# Reading an antibody interface around a lone glutamate

## The site and the starting antibody

One glutamate gives this site its character. It was the only acidic residue on the modelled binding surface, which also held three lysines and a broad greasy patch of phenylalanine, leucine and isoleucine. An antibody that settled here had to satisfy that single negative charge, cope with the positive ones, and still bury enough hydrophobic surface.

The target was the Na+-translocating membrane potential-generating system MpsC domain-containing protein from Flavobacteriales. The binder was an antibody Fv, with a heavy chain (HC) and a light chain (LC), each numbered sequentially from its first residue. The structures were computed models, and each change in binding was likewise a prediction, not a measurement.

Target sequence: MEYHKTTVKPFSAQITLGLEKGYTQEVIQKKQILQFIQTYQKELFINKNIAISASVSHCDIVFSGQIEPHLKLNFINYPKFPLEEKHLKETINNLTKALMQEFLQNRVVVEYLDETVMFEITNEIDPRIN

Starting antibody: VH: QVQLVQSGAEVKKPGASVKVSCKASGYTFDYYLVNWVRQAPGQGLEWMGWIAIGMGMTNYAQKVQGRVTMTADTSTSTAYMDLRSLRSDDTAVYYCARDNSVPYSEDAGSMVVWGQGTTVTVSS VL: DIVMTQTPLSLSVTPGQPASISCKSSQSLVNLPGITVLYWYLQKPGQPPQLLIYEVSNRFSGVPDRFSGSGSGTDFTLKISRVEAEDVGIYYCMQQLNFTATFGQGTKVEIK

The predicted pose of the binder on its target:
């Protein structure tokens, strides 16, 4: 048996997404997030020939005496459909913003190999701050 | 040069099947999806479905669901559309068409490269 | 199914005069990534269709700048600023939302 090897420049993006909607503390089901990502990926591939794939894992953020459930969404440069890092970052940043809008996230962090990015909805008042 | 060359004209009786081929050249065949579109005489364009060869997926128009099968042979770079249980209103020119989406390119588009068309006549 | 409605279905134009074709969809054509999946094609007599405009307003490579597309949501327009003899044919709008495609009925453009 002979193996064919394909290599691309490394890329990694990790979105850490909370499982509660904004200030409402309403729980988001993992299935809803997976279905949203699946549809988003298909639209990008069918319409723009942009291929991204996510690995999804559960995590808990432990901070200031709280344990908050989250999902980690991890992306790589897929060797069959490689993209330049600039374009991969643009795609992941746009997906992050779409996730924030759909699931009412006020802040989401994206980790890249060379930087950490935080997206925030500005001018919104957190009702828990009174 | 990207080209799609289709098989020749077919004459069929109602109840038969037809299989139209679309041979691709000039590009990496399994990177792009192939659409099938038909046009009855004097009528408009009707989308029949697509095959996303590299993803192993198909999607068919509701009107032909259950009667159509779209396949591809990567060794010959050929897409196929098989339409079964033919009726007289299946008489049309059948086109294959490839998307031309290149990520982050000005040459983005759907159904950019078209085959020359295959006339299928269904008559009793 | 998304219905695409074109008006007019037929248009007779004096050479050098403008032409305008309307396309209305039964629902918004904006997908999850924010792409408006609306396209315009021209089919000249005896030829396969050719792409003119992708994603509402982007001219495909080689398409003359007398062609322009506009619109949003459910209402879209293709304009030809000065119709030439080579512009004769049937124009179709097409949508590609939800992994399916639907063409409008077509608009036949003739020179009078």
């Amino acid at each position: 048996m002979e193996y064919h090897k394909t290599t691309v420049k490394p890329f990694s993006a990790q979105i850490t997404l909370g499982l509660e909607k904004g200030y409402t503390q309403e729980v988001i089901q993992k299935k809803q997030i997976l279905q949203f990502i699946q549809t988003y990926q298909k639209e990008l591939f069918i319409n723009k020939n942009i291929a991204i794939s996510a690995s999804v894992s559960h995590c808990d953020i432990v901070f200031s005496g709280q344990i908050e459930p989250h999902l980690k969404l991890n992306f790589i440069n897929y060797p069959k459909f490689p993209l330049e890092e600039k374009h991969l970052k643009e795609t992941i940043n746009n997906l992050t913003k779409a996730l924030m809008q759909e699931f009412l996230q006020n802040r989401v962090v994206v980790e890249y190999l060379d930087e950490t990015v935080m997206f925030e909805i500005t001018n919104e008042i957190d009702p828990r701050i009174n | 040069q990207v080209q799609l060359v289709q098989s020749g004209a077919e004459v069929k009786k109602p109840g038969a099947s037809v299989k139209v081929s679309c041979k691709a050249s000039g590009y990496t065949f399994d990177y792009y999806l192939v659409n099938w579109v038909r046009q009855a005489p004097g009528q408009g364009l009707e989308w029949m479905g697509w095959i996303a060869i590299g993803m192993g997926m198909t999607n068919y128009a509701q009107k032909v669901q259950g009667r159509v099968t779209m396949t591809a042979d990567t060794s010959t770079s050929t897409a196929y559309m098989d339409l079964r249980s033919l009726r007289s209103d299946d008489t049309a020119v059948y086109y294959c068409a490839r998307d031309n989406s290149v990520p982050y390119s000005e040459d983005a588009g759907s159904m950019v490269v078209w085959g020359q068309g295959t006339t299928v006549t269904v008559s009793s | 199914d998304i219905v695409m409605t074109q008006t007019p279905l037929s248009l007779s134009v004096t050479p050098g005069q403008p032409a305008s074709i309307s396309c209305k969809s039964s629902q918004s054509l904006v997908n999850l990534p924010g792409i408006t999946v609306l396209y315009w094609y021209l089919q000249k007599p005896g030829q396969p269709p050719q792409l003119l405009i992708y994603e509402v307003s982007n001219r495909f490579s080689g398409v003359p700048d007398r062609f322009s597309g506009s619109g949003s949501g459910t209402d879209f327009t293709l304009k030809i600023s000065r119709v030439e003899a080579e512009d004769v044919g049937i124009y179709y709008c097409m949508q590609q939302l939800n992994f399916t495609a639907t063409f409008g009925q077509g608009t036949k453009v003739e020179i009078k």

The glutamate was target Glu43. In the starting model, LC Asn31 hydrogen-bonded to it, and LC Pro33 and LC Phe99 packed nearby. LC Glu55 formed a salt bridge with target Lys48, and HC Asp30 formed one with target Lys80. HC Leu33 and HC Trp50 covered target Ile46, while HC Tyr104 reached target Ile50 and His87. This antibody was the first template. Each variant below carried one substitution in the template of that moment.

## Light-chain loops near Asn47 and Glu43

The first variant evaluated carried valine 37 to serine in the LC, and it was predicted to bind more weakly than the template. Val37, in CDR-L1, had packed against target Asn47. The model did not place the new serine reliably, so its own contacts are unknown. A likely reason is that serine, smaller and more polar, offered less surface for packing. The template was unchanged.

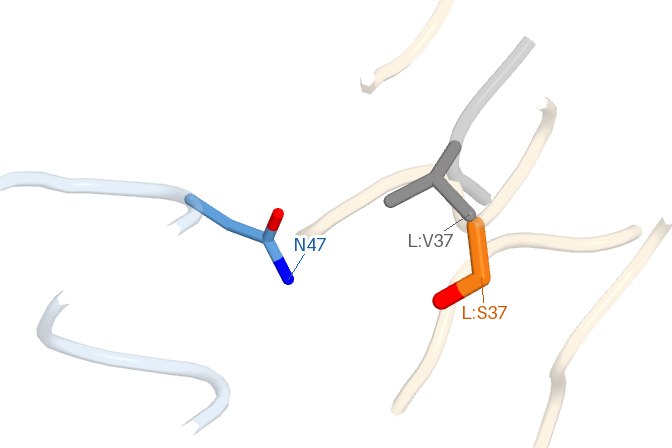
Close-up of LC valine 37 to serine near target Asn47, with the old side chain in gray, the new one in orange and the target in blue. Each close-up shows one of several predicted models, with close polar atoms joined by dashes; the text goes by what most predictions agree on, which may be fewer bonds.

If asparagine 31 of the LC, also in CDR-L1, was changed to threonine, binding was predicted to go down. Asn31 had hydrogen-bonded to target Glu43 and lain against it. Threonine's position was uncertain in the model. It is still polar, but it lacks asparagine's amide group, and that loss may have cost the favorable contact with the glutamate. Asn31 stayed.

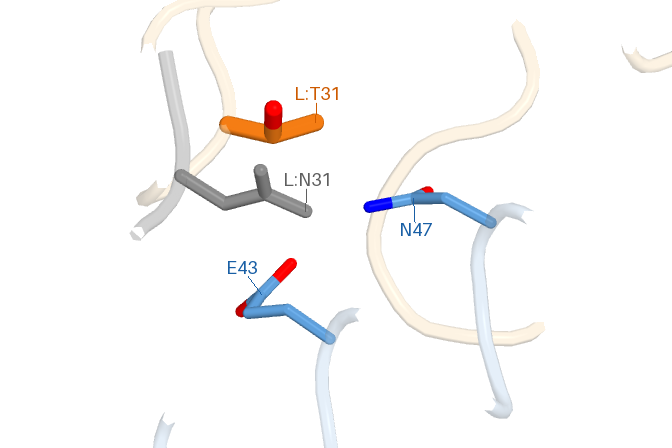
Close-up of LC asparagine 31 to threonine, with target Glu43 and Asn47.

For leucine 97 to glycine in the LC, the computed interface was likely worse than the template's. Leu97 sat in CDR-L3 and only grazed target Glu43, so there was little direct contact to lose, and the glycine was not confidently placed. Glycine removes the side chain altogether and makes a loop more flexible, which may have mattered here, but the contacts alone do not account for the drop. The template kept Leu97.

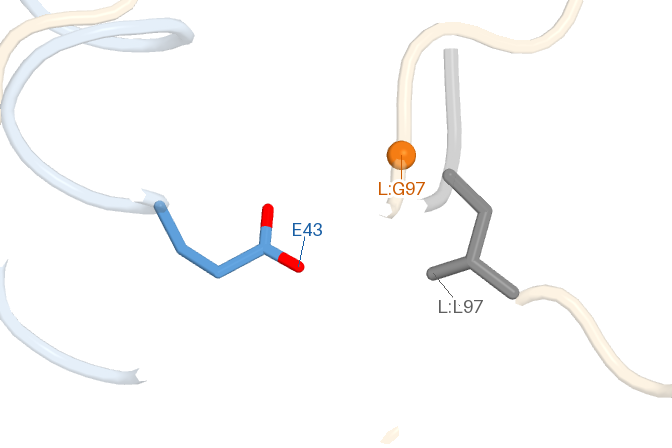
Close-up of LC leucine 97 to glycine near target Glu43, with the variant laid onto the earlier design's pose.

Next came asparagine 98 to aspartate in the LC, and the predicted direction of binding was downward. Asn98, next along CDR-L3, had made only marginal contact with target Glu43. The substitution put a negative charge close to another negative charge, and repulsion between them is a reasonable inference, although the model left the aspartate's exact position open. The variant was set aside.

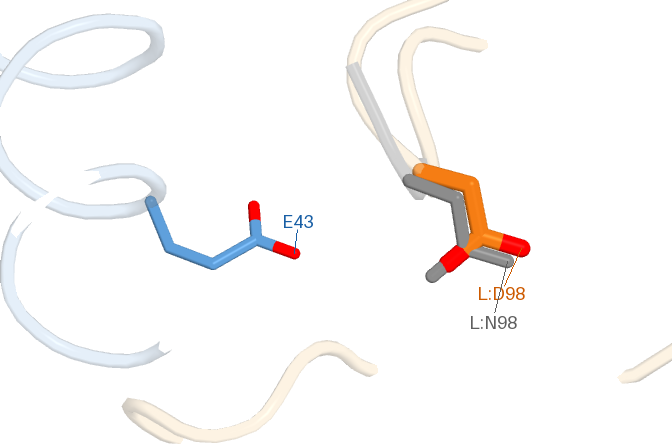
Close-up of LC asparagine 98 to aspartate near target Glu43.

## The Lys80 edge and the CDR-L1 contacts

The variant with aspartate 30 to glutamate in the HC was evaluated next, and it was predicted to bind more weakly than the template. Asp30, in CDR-H1, had formed a salt bridge with target Lys80. Glutamate keeps the charge but is one carbon longer, and the model gave it no dependable position. Perhaps the extra length suited this spot poorly; the right charge was evidently not enough in the prediction. Asp30 remained.

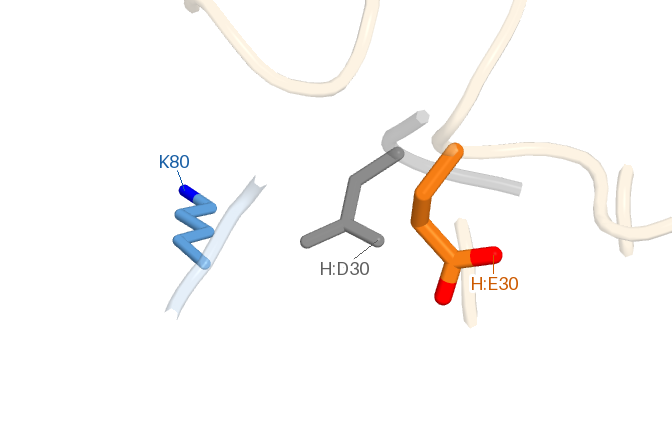
Close-up of HC aspartate 30 to glutamate near target Lys80.

If asparagine 31 of the LC was changed to glutamate, binding was again predicted to go down. The template's Asn31 still held its hydrogen bond to target Glu43. Glutamate is larger and, more importantly, negatively charged, so it probably met repulsion where the neutral amide had been welcome. Its contacts could not be read from the model. The template did not change.

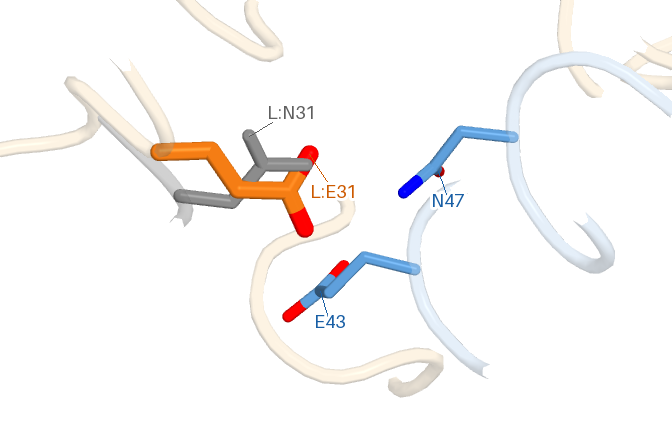
Close-up of LC asparagine 31 to glutamate, with target Glu43 and Asn47 and the variant laid onto the earlier design's pose.

For proline 33 to asparagine in the LC, the computed interface was likely worse than the template's. Pro33 had packed on target Tyr40, Glu43 and Leu44 from CDR-L1. Asparagine is polar, and it probably made a poorer partner for the tyrosine ring and the leucine, though its modelled placement was too uncertain to show what replaced those contacts. Pro33 was retained.

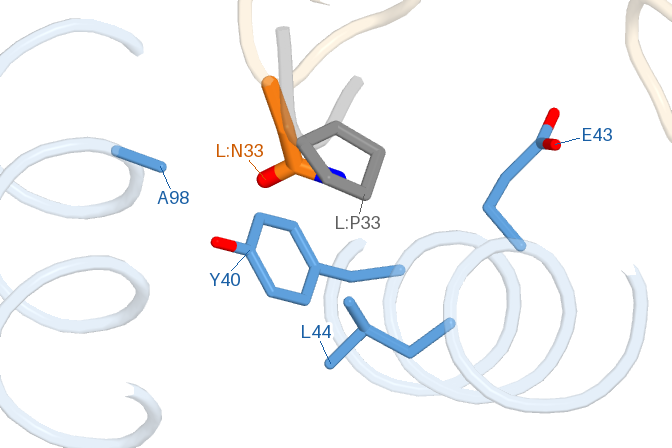
Close-up of LC proline 33 to asparagine, with target Tyr40, Glu43, Leu44 and Ala98.

## CDR-H3 against Phe45 to Asn49, and its light-chain neighbor

Aspartate 99 to arginine in the HC followed, and the predicted direction of binding was upward. Asp99, near the start of CDR-H3, had made only slight contact with target Ile46. The arginine side chain hydrogen-bonded to the backbone of target Phe45 and Ile46, and also hydrogen-bonded to and packed on target Asn49. HC Ala52 gained packing on Phe45, HC Met55 on Phe81 and HC Ala108 on Lys48, while HC Pro103 lost its packing on Asn49. The long side chain, rich in hydrogen-bonding groups, probably explains much of the gain. This variant became the template.

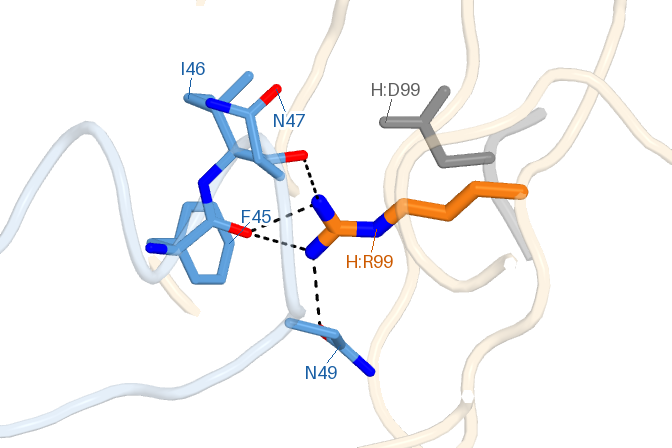
Close-up of HC aspartate 99 to arginine, with target Phe45, Ile46, Asn47 and Asn49.

The same position was then evaluated with arginine 99 to tyrosine in the HC, and this variant was predicted to bind more weakly than the template. Tyrosine packed on target Ile46, but the arginine's hydrogen bonds to Phe45, Ile46 and Asn49 were gone. So was the packing of HC Ala52 on Phe45 and of LC Gln96 on Ile46. One aromatic contact probably did not repay the lost polar ones. Arg99 stayed in the template.

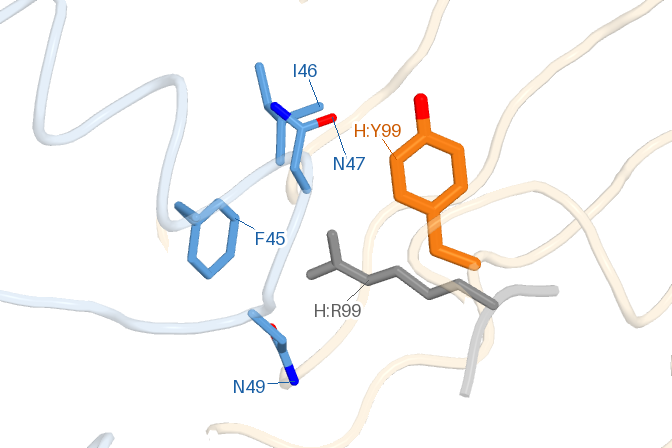
Close-up of HC arginine 99 to tyrosine, with target Phe45, Ile46, Asn47 and Asn49.

If isoleucine 35 of the LC was changed to arginine, binding was predicted to go down, and by a large margin. Ile35, in CDR-L1, had packed on target Lys48. Arginine put a positive charge beside that lysine, so repulsion, along with the loss of a compact greasy contact, is the likeliest reading. The arginine itself could not be placed with confidence. Ile35 was kept.

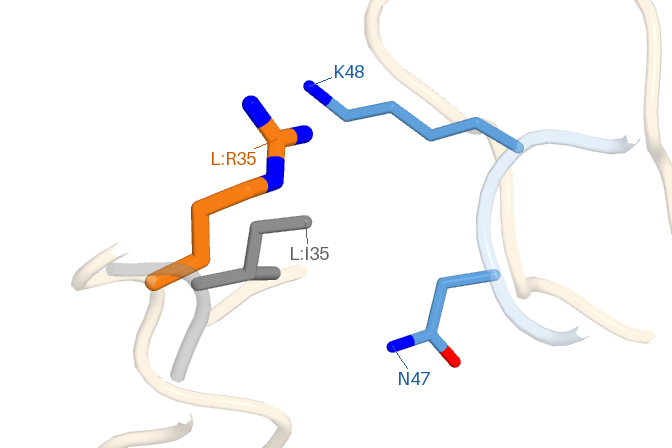
Close-up of LC isoleucine 35 to arginine, with target Asn47 and Lys48.

For asparagine 100 to arginine in the HC, the computed interface was likely better than the template's. Yet Asn100 had scarcely met target Asn49, and the new arginine made no lasting contact with the target. Meanwhile HC Pro103 lost its packing on Leu83, and HC Tyr104 lost hydrogen bonds to Thr91 and to the backbone of His87. The contacts therefore do not explain the predicted gain. The variant nevertheless became the template, now with Arg99 and Arg100 side by side.

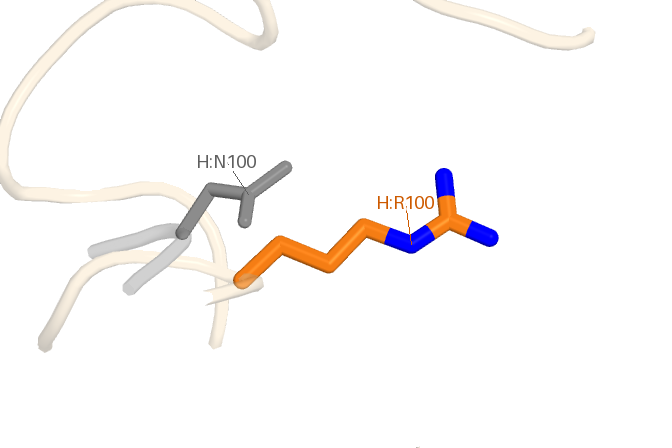
Close-up of HC asparagine 100 to arginine, with no target residue close enough to be drawn.

Valine 102 to threonine in the HC was next, and the predicted direction of binding was downward, steeply so. Val102, further along CDR-H3, had no stable contact with the target, and threonine only brushed target Asn49. HC Met55 lost its packing on Phe81. These small changes do not account for so large a drop. Threonine is similar in size to valine but more polar, which may have disturbed the loop itself. Val102 stayed.

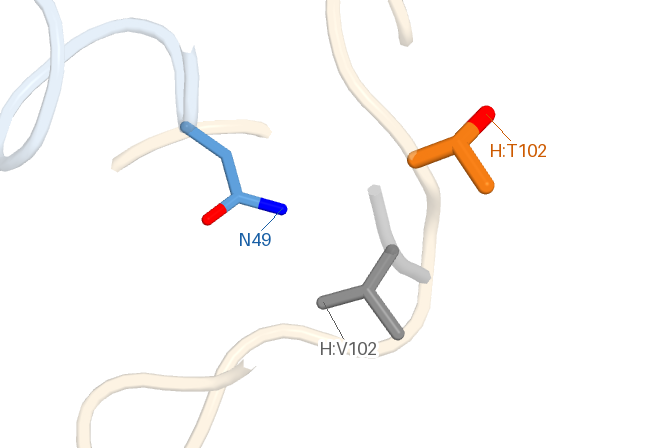
Close-up of HC valine 102 to threonine near target Asn49.

## The light-chain loops by Glu43 and Phe36

The variant evaluated next carried leucine 97 to arginine in the LC, and it was predicted to bind more strongly than the template. Leu97 had merely skimmed target Glu43, and the arginine formed no steady contact either. A positive charge in the neighborhood of a glutamate could still help through longer-range attraction, though that is only an inference. Elsewhere, HC Tyr31 packed on Lys80, HC Tyr104 packed on Lys48, and HC Arg99 gained a hydrogen bond to the backbone of Phe45. The substitution entered the template.

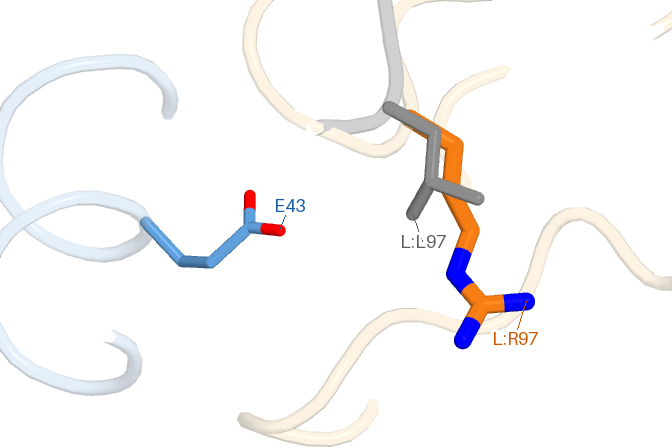
Close-up of LC leucine 97 to arginine near target Glu43.

If leucine 32 of the LC was changed to valine, binding was predicted to stay about flat. Leu32, in CDR-L1, had packed on target Phe36, Thr39 and Tyr40, and valine packed on the same three. Both side chains are hydrophobic, and the slightly smaller one apparently sufficed. HC Gly54 also gained a backbone hydrogen bond to Lys80, with no clear predicted benefit. With no improvement to carry forward, the template kept Leu32.

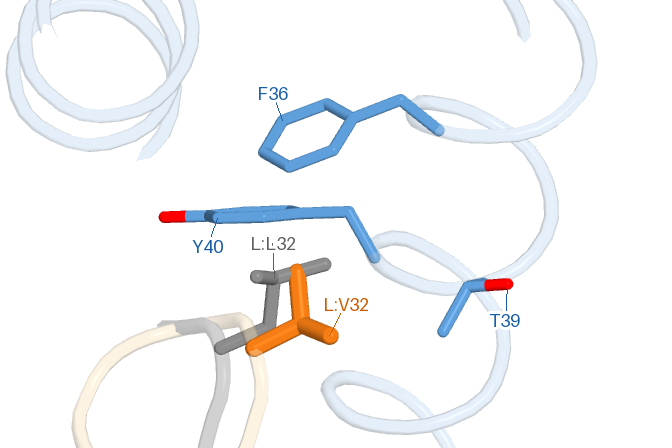
Close-up of LC leucine 32 to valine, with target Phe36, Thr39 and Tyr40.

The overall best was therefore the template holding arginine at HC 99, HC 100 and LC 97. It was predicted to bind far better than the starting antibody, with moderate confidence in its modelled interface.

Final antibody: VH: QVQLVQSGAEVKKPGASVKVSCKASGYTFDYYLVNWVRQAPGQGLEWMGWIAIGMGMTNYAQKVQGRVTMTADTSTSTAYMDLRSLRSDDTAVYYCARRRSVPYSEDAGSMVVWGQGTTVTVSS VL: DIVMTQTPLSLSVTPGQPASISCKSSQSLVNLPGITVLYWYLQKPGQPPQLLIYEVSNRFSGVPDRFSGSGSGTDFTLKISRVEAEDVGIYYCMQQRNFTATFGQGTKVEIK

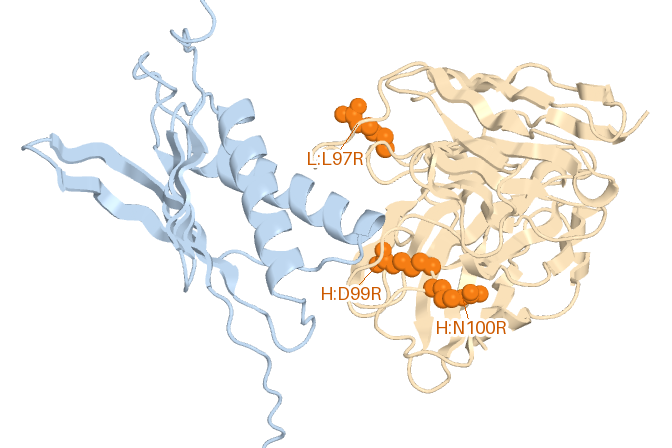
The whole final complex, with the target in pale blue, the binder in pale orange and the side chains that differ from the start as orange spheres.

## What this target wants from a binder

The predictions favor an antibody that treats target Glu43 as the point to satisfy. LC 31 should be a neutral amide: asparagine outdid both threonine and glutamate. Near the same residue, LC 97 favored arginine over leucine, and leucine over glycine, while a negative charge at LC 98 was disfavored.

Along target Phe45 to Asn49, HC 99 called for a long side chain able to hydrogen-bond. Arginine surpassed both aspartate and tyrosine there. Arginine at HC 100 was also favored, for reasons the contacts leave open.

Charge had to suit its surroundings. Arginine at LC 35, beside target Lys48, was strongly disfavored, and isoleucine served better. At HC 30, facing Lys80, aspartate was preferred even to glutamate.

The greasy contacts deserve protection. Proline at LC 33 and valine at LC 37 were preferred to the polar replacements tried, and LC 32 accepted either leucine or valine. Valine at HC 102 is best left alone, although its importance does not show in its contacts. HC Trp50 and LC Phe99 also packed on the site in the final model, but neither was varied, so their importance remains an expectation.